# Strand and helix contacts in a minibinder for a GNAT acetyltransferase

An arginine near the N-terminus of this GNAT family acetyltransferase from Lacticaseibacillus paracasei sat where two parts of a 90-residue minibinder met. The binder's first strand paired with the target strand carrying that arginine, while its third helix lay across the neighboring surface. All structures here were predicted, and the outcomes were computed from their interfaces rather than measured.

Target sequence: MGMLRIIVSQDRQIARLSPLLILPQFQGRGYAQQMLRDIEIFYPSITTWHLDTIAEEKKLVHLYRKMGYVQDTTKITAIKPGMTIIYFYKTISK

Starting binder: SKTALEKMQERFGKLELPTQIFKIYDPGQPPIFFYIRTRKDLLEFLELLKEFGKEYTELLRKEGEIEIAKDFKKRFKTFMEVTEYDLKNN

Structure prediction before any mutation:
């Protein structure tokens, strides 16, 4: 099971994934990678992808870096104790 | 009666000019997309999504997937909390 929310800018050039859910038993079999590739294909007008994730999701953080996402280390949000959000972005060349 | 997923597909399954998209992916199945245009529709959709989370957790338990059900419930709760925080602050 995977689930994601995508927020698209009015000009449809910027999108944000917030949040993403992938069960660990489906990680490492290419499903999460495929899901991230598929959204780039489905929304070809998007040139900048943003995402945010819970910092404790270490396997997902590794996946995002593998897929070309770069962490924005200037941005951290603490929703509540034990729930800290970190932020990533990826720019698509056209 | 209809499941939460069926109600979500009936109301939010048609492609329109969305501001937000929810995608559900299960390996071996086509992805299911839900298209949201307005804040009012988003709030209605999120109530159905909460019901889906409960129904899917129970489905996993009935199939004997107790540890997967616990993990899903925890991650789904986080998914909803992050979404609600984002709506409040953005």
């Amino acid at each position: 099971m995977g689930m994601l929310r995508i927020i698209v800018s009015q000009d449809r050039q910027i999108a944000r994934l917030s949040p993403l859910l992938i069960l660990p038993q489906f990680q490492g079999r290419g499903y999460a990678q495929q899901m991230l590739r598929d959204i780039e294909i489905f929304y070809p007008s998007i040139t900048t992808w943003h995402l945010d994730t819970i910092a404790e999701e270490k396997k997902l953080v590794h996946l995002y870096r593998k897929m070309g996402y770069v962490q924005d280390t200037t941005k951290i949000t603490a929703i509540k104790p034990g729930m800290t959000i970190i932020y990533f972005y990826k720019t698509i060349s056209k | 009666s209809k499941t939460a997923l069926e109600k979500m597909q009936e109301r939010f399954g048609k492609l329109e000019l969305p501001t937000q998209i929810f995608k559900i992916y299960d390996p071996g199945q086509p992805p299911i997309f839900f298209y949201i245009r307005t804040r009012k529709d988003l709030l209605e959709f999120l109530e159905l999504l909460k019901e889906f989370g409960k129904e899917y957790t129970e489905l996993l338990r009935k199939e004997g997937e107790i540890e997967i059900a616990k993990d899903f419930k925890k991650r789904f709760k986080t998914f909803m909390e992050v979404t609600e925080y984002d709506l409040k602050n953005n």

Every mutation was in the binder, and each variant was compared with the best design so far, initially the starting sequence.

## The third helix and the paired strand

P18->I/L49->Y/V82->L left the ranking about the same. On the third helix, L82 kept valine's contact with target P19 and also reached I54, M83 and I85. In the loop before the first strand, however, I18 lost proline's backbone hydrogen bond to target R12, and second-helix Y49 only grazed target M3, as leucine had. Gains and losses may have canceled.

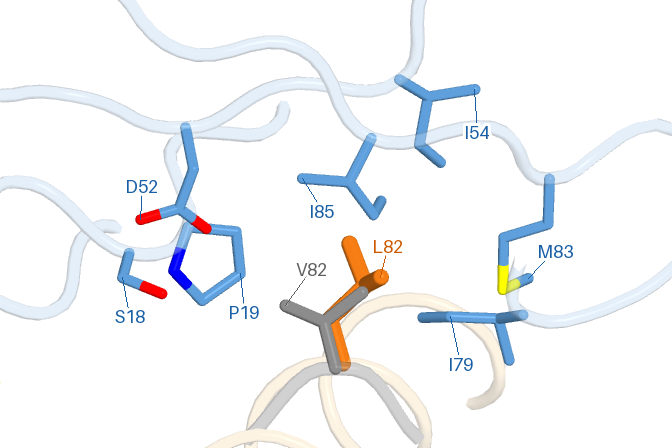
V82->L near target P19, I54, M83 and I85, with the old side chain gray, the new one orange and target residues blue. Each close-up shows one of several predicted models, with close polar atoms joined by dashes; the description keeps to bonds found in a majority of the models.

F79->Q was strongly disfavored by the calculation. From the third helix, phenylalanine had nestled against target M3, L4, P19, L20 and L21, whereas glutamine retained only P19 and L21. A polar amide probably made a poor substitute for a broad ring in this hydrophobic patch.

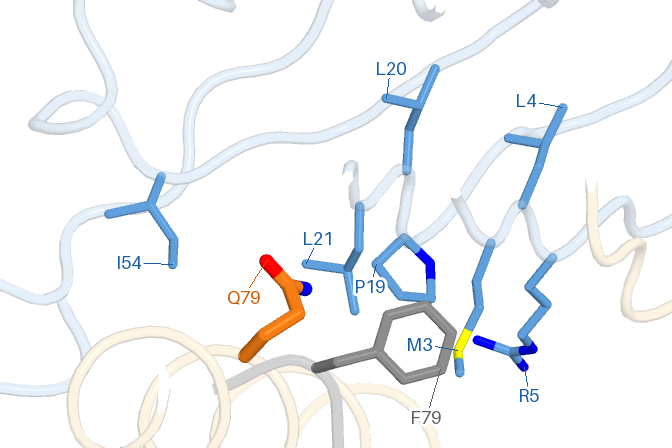
F79->Q among target M3, L4, P19, L20 and L21.

The calculation was indifferent to I21->Y. This first-strand position kept its backbone pairing with target I6 and its contact with Y43. Tyrosine added packing against target I6 and V8 and a hydrogen bond to R12, but the extra contacts brought no clear benefit.

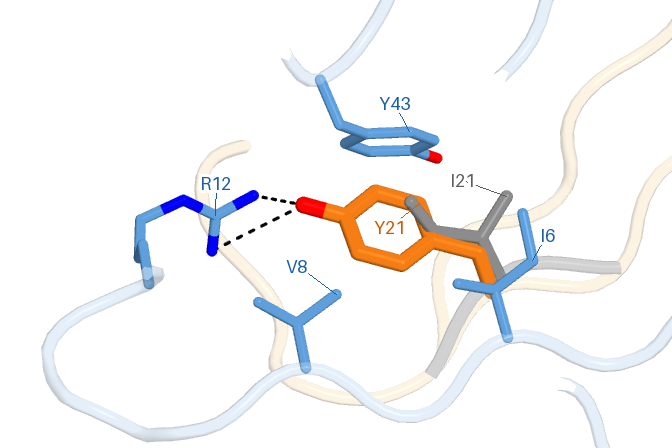
I21->Y beside target I6, V8, R12 and Y43.

F22->R, next along the strand, was heavily disfavored. The phenylalanine had rested against target R5, and the variant could not be placed reliably. Repulsion between two arginines is a plausible cause, though there was no trustworthy structure to confirm it.

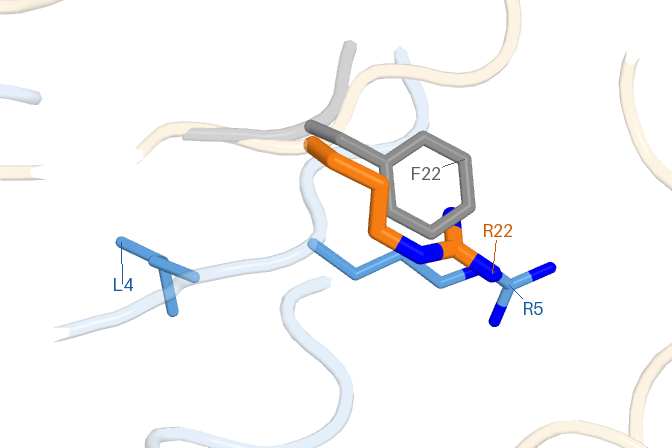
F22->R with target L4 and R5.

The calculation also strongly disfavored F22->M/F79->E/L87->E, for which no dependable binding arrangement emerged. Both the ring against target R5 and the ring in the hydrophobic patch were gone, while binder L87 had only brushed R5. Burying a charge at position 79 was a likely liability, but the mutations' effects could not be separated.

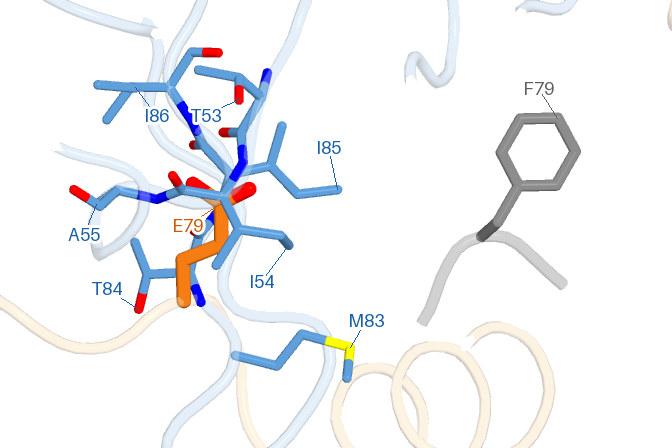
F79->E, with the variant overlaid on the earlier design's pose, near target I54, M83 and I85.

F79->V was disfavored. Valine touched target P19 and L21 but no longer reached M3, L4 or L20. It cost less than glutamine, suggesting that nonpolar character helped here but could not make up for lost size.

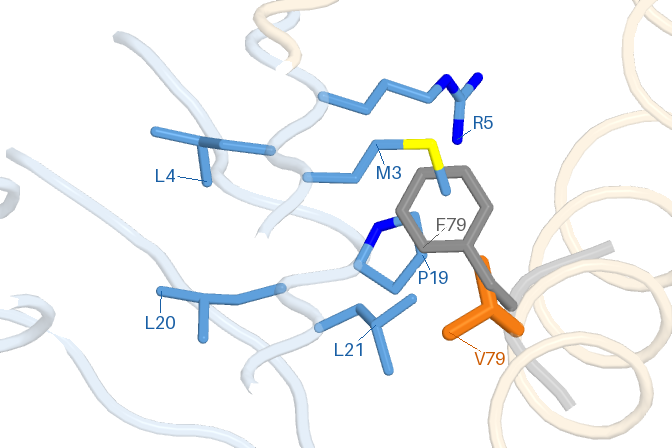
F79->V facing target M3, L4, P19, L20 and L21.

The pair D71->E/F79->V was likewise disfavored. Earlier in the third helix, E71 lay against target P24 just as aspartate had, and V79 again reached only target P19 and L21. The longer acid offered no evident rescue.

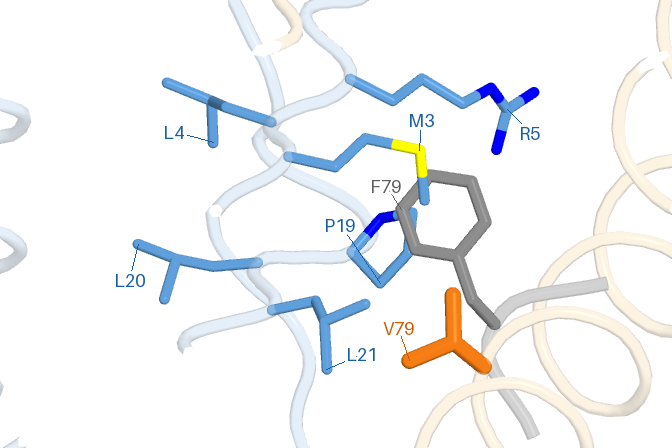
F79->V in the double mutant, with target M3, P19 and L21.

With F22->G/F72->K, the design was strongly disfavored, and its position on the target became uncertain. Glycine removed the ring beside target R5 and may have loosened the strand, while lysine put a charge where third-helix F72 had met target M1 and L23. Either could have been responsible.

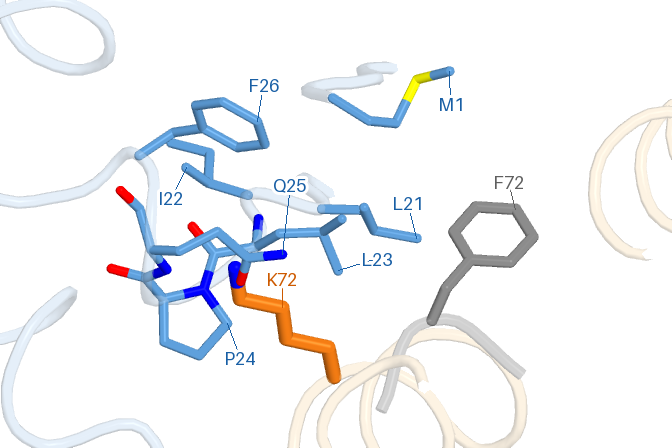
F72->K, with the variant superposed on the earlier design's pose, near target M1, L23 and P24.

D86->Y, near the end of the third helix, was disfavored by the calculation. Aspartate had formed salt bridges with target R5 and R16. Tyrosine instead hydrogen-bonded to target D52 and Y87, which apparently did not repay the loss of a negative charge beside those arginines.

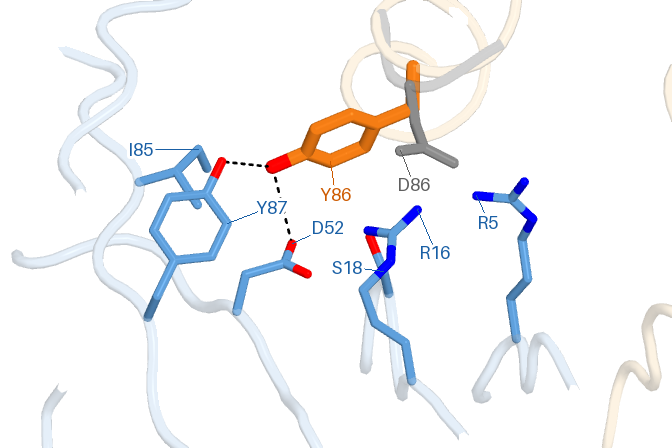
D86->Y amid target R5, R16, D52 and Y87.

F72->Y/F79->M/E81->V was disfavored too, so the starting sequence remained the best design so far. Y72 exchanged target M1 for L21, and M79 held target M3, P19 and L21 but missed L4 and L20. V81 traded a salt bridge with target K80 for contact with M83. Any of these losses could have contributed.

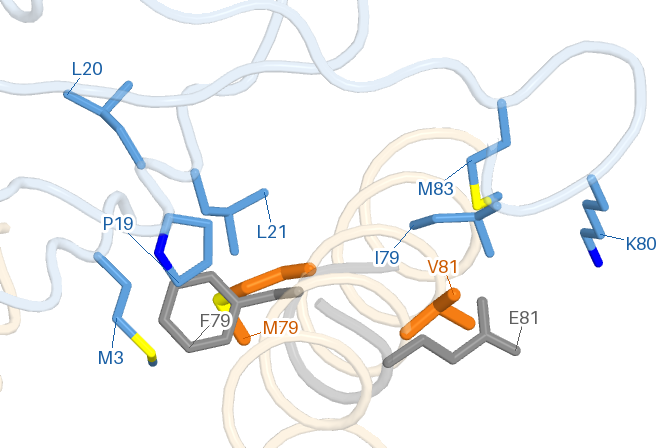
F79->M and E81->V near target M3, P19, L21, K80 and M83.

## The two strands and their connecting loop

F33->K, on the second strand, was favored by the calculation and carried forward. Lysine lay against target F42, as phenylalanine had. Elsewhere, binder Y25 gained contact with target L4, and binder L49 with target M3. Lysine can offer its hydrocarbon stem to a ring while keeping its charge in water, but the local contacts did not clearly explain the gain.

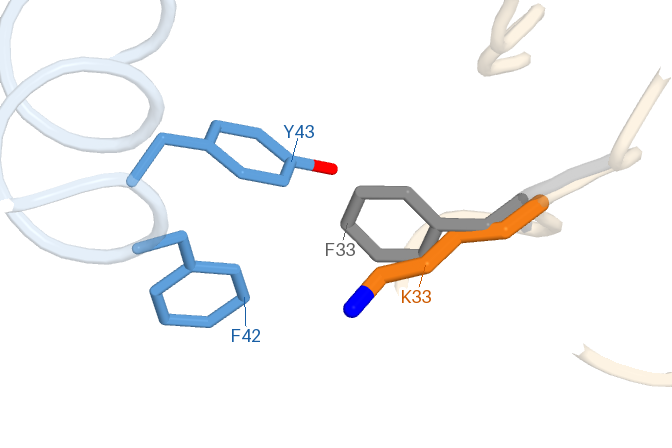
F33->K next to target F42 and Y43.

L15->K/Y25->H was favored and became the best design so far. Loop position 15 had no persistent target contact with either residue. On the first strand, H25 preserved the backbone pairing with target G2 but gave up tyrosine's packing against G2, L4 and M35. Binder D26 picked up target M1, yet the contacts left the improvement largely unexplained.

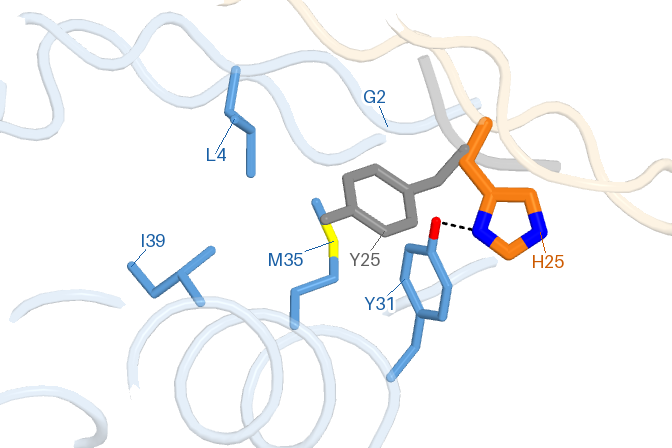
Y25->H near target G2, L4 and M35.

The calculation favored K23->I/H25->Y/E67->K, and all three mutations were kept. I23 maintained lysine's backbone pairing and packing with target L4 and added F42, a natural partner for a branched hydrophobe. The restored Y25 met target G2 and M35 and hydrogen-bonded to D38. Third-helix K67 merely skimmed target Q25, where glutamate had made no lasting contact. The strand mutations seemed the likelier contributors, although neither was tested alone.

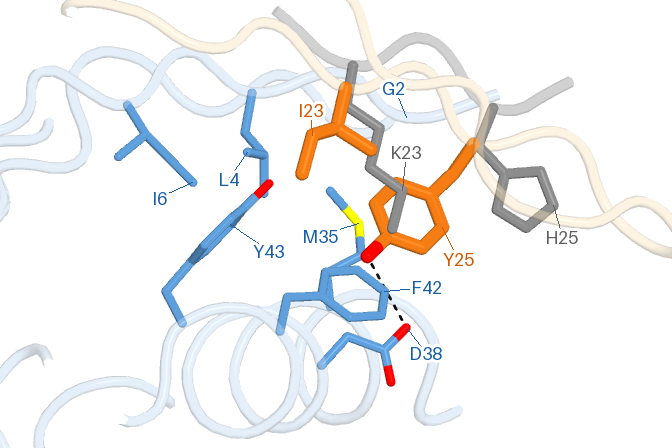
K23->I and H25->Y with target G2, L4, M35, D38 and F42.

D26->L, in the loop between the strands, was favored and retained. Aspartate had hardly reached target M1, whereas leucine settled against it, plausibly a better match for methionine's nonpolar side chain. Binder I21 also gained target V8, and binder Y35 gained packing and a hydrogen bond with target Y43, so some benefit may have been indirect.

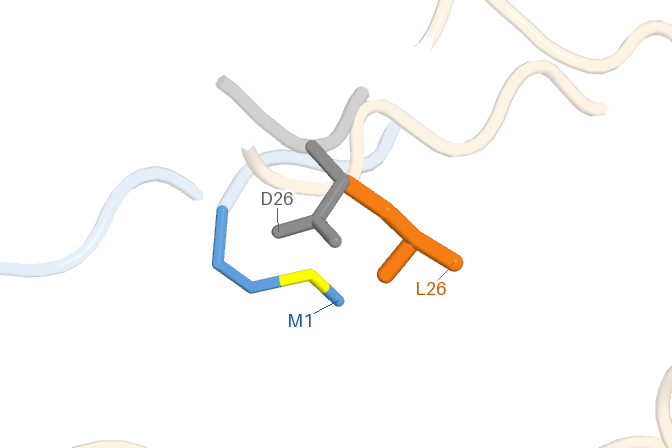
D26->L beside target M1.

## The strand edges and the helix face

K33->Q/Y35->P/T83->N was disfavored. Q33 kept target F42 and added a hydrogen bond to Y43, while third-helix N83 added one to target R5, which threonine had already touched. P35, however, lost tyrosine's interactions with target Y43. Proline lacks a backbone NH and often disrupts strands, making it the main suspect, though an unproven one.

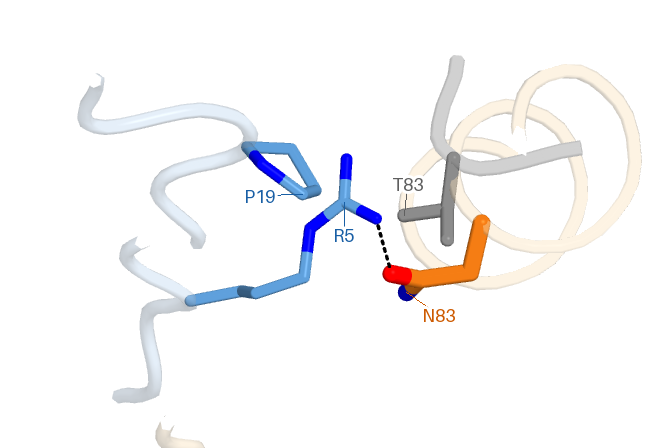
T83->N with target R5 and P19.

The calculation heavily disfavored L17->V/Q20->R/I24->R. In the loop, V17 lost leucine's backbone hydrogen bond and packing with target R12. Binder Q20 had hydrogen-bonded to target R5 and touched I7, but arginine there set like charges side by side. R24 still contacted target M1 and M3, now bringing a charge to those nonpolar residues. Both new charges looked poorly placed, although their separate costs were unknown.

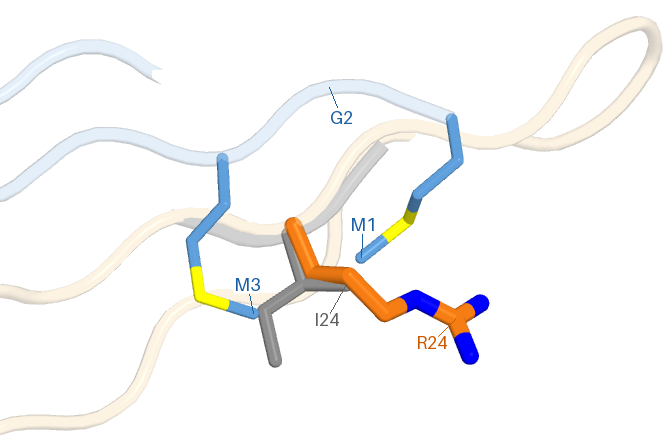
I24->R against target M1, G2 and M3.

L17->Q was neither favored nor disfavored, and leucine stayed. Glutamine lost the packing against target R12 but preserved the backbone hydrogen bond, suggesting that this side-chain contact mattered little.

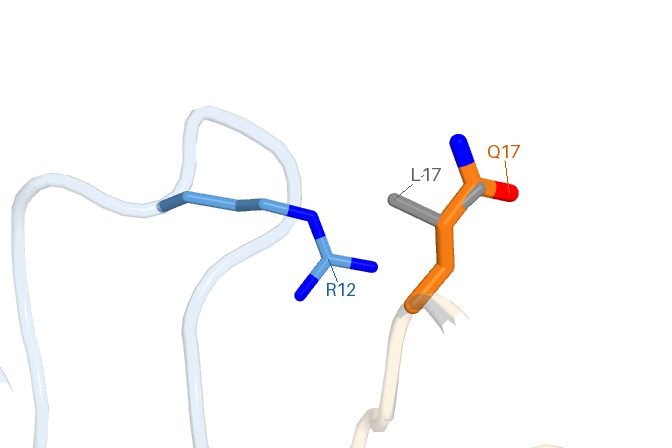
L17->Q alongside target R12.

F79->D was strongly disfavored by the calculation. Phenylalanine had covered target M3, L4, P19 and L21, but aspartate held no stable target contact, and the binder shifted. A short, charged side chain probably could neither fill the patch nor tolerate burial there.

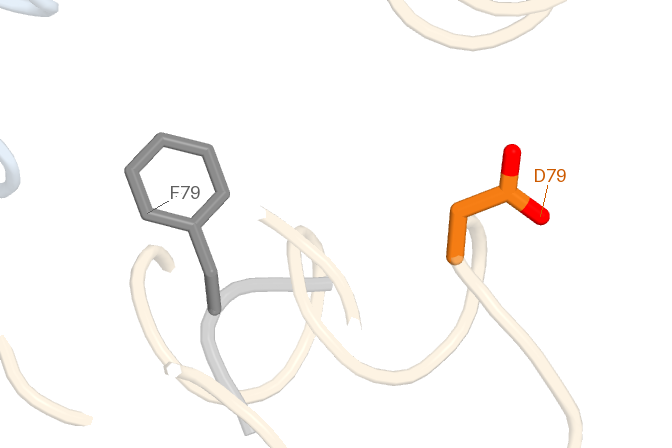
F79->D, with the old binder overlaid on the new pose and no target residue close enough to draw.

## The interface as a whole

The best design overall carried L15->K/K23->I/D26->L/F33->K/E67->K, with position 25 back at its original tyrosine. It was strongly favored over the start, and its interface was predicted with confidence.

Final binder: SKTALEKMQERFGKKELPTQIFIIYLPGQPPIKFYIRTRKDLLEFLELLKEFGKEYTELLRKEGEIKIAKDFKKRFKTFMEVTEYDLKNN

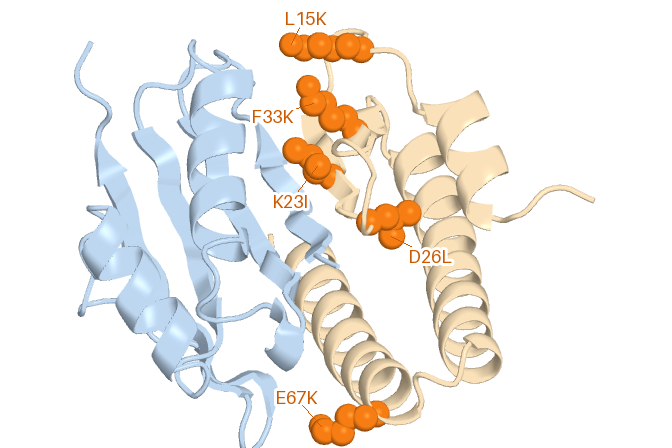
The final complex, with the target pale blue, the binder pale orange and side chains that differ from the start as orange spheres.

For this target, the predictions favored a binder strand paired with the backbone of target G2, L4, I6 and V8, beside a helix presenting a large hydrophobe to target M3, P19 and L21. Binder F79 was the clearest requirement, since every variant replacing it fell behind. Single mutations also supported an aromatic ring at binder position 22, an acid at 86 facing target R5 and R16, leucine at 26 against target M1, and lysine over phenylalanine at 33. Support for neutral, polar Q20, nonpolar I23 and I24, and aromatic Y35 and F72 in the binder came only from combined mutations, and the evidence on Y25 was mixed.

The predictions argued against small or polar residues at binder position 79, positive charge next to target R5 and, more tentatively, proline in the second strand. They tended to favor side chains that matched the local chemistry while leaving the existing anchors intact.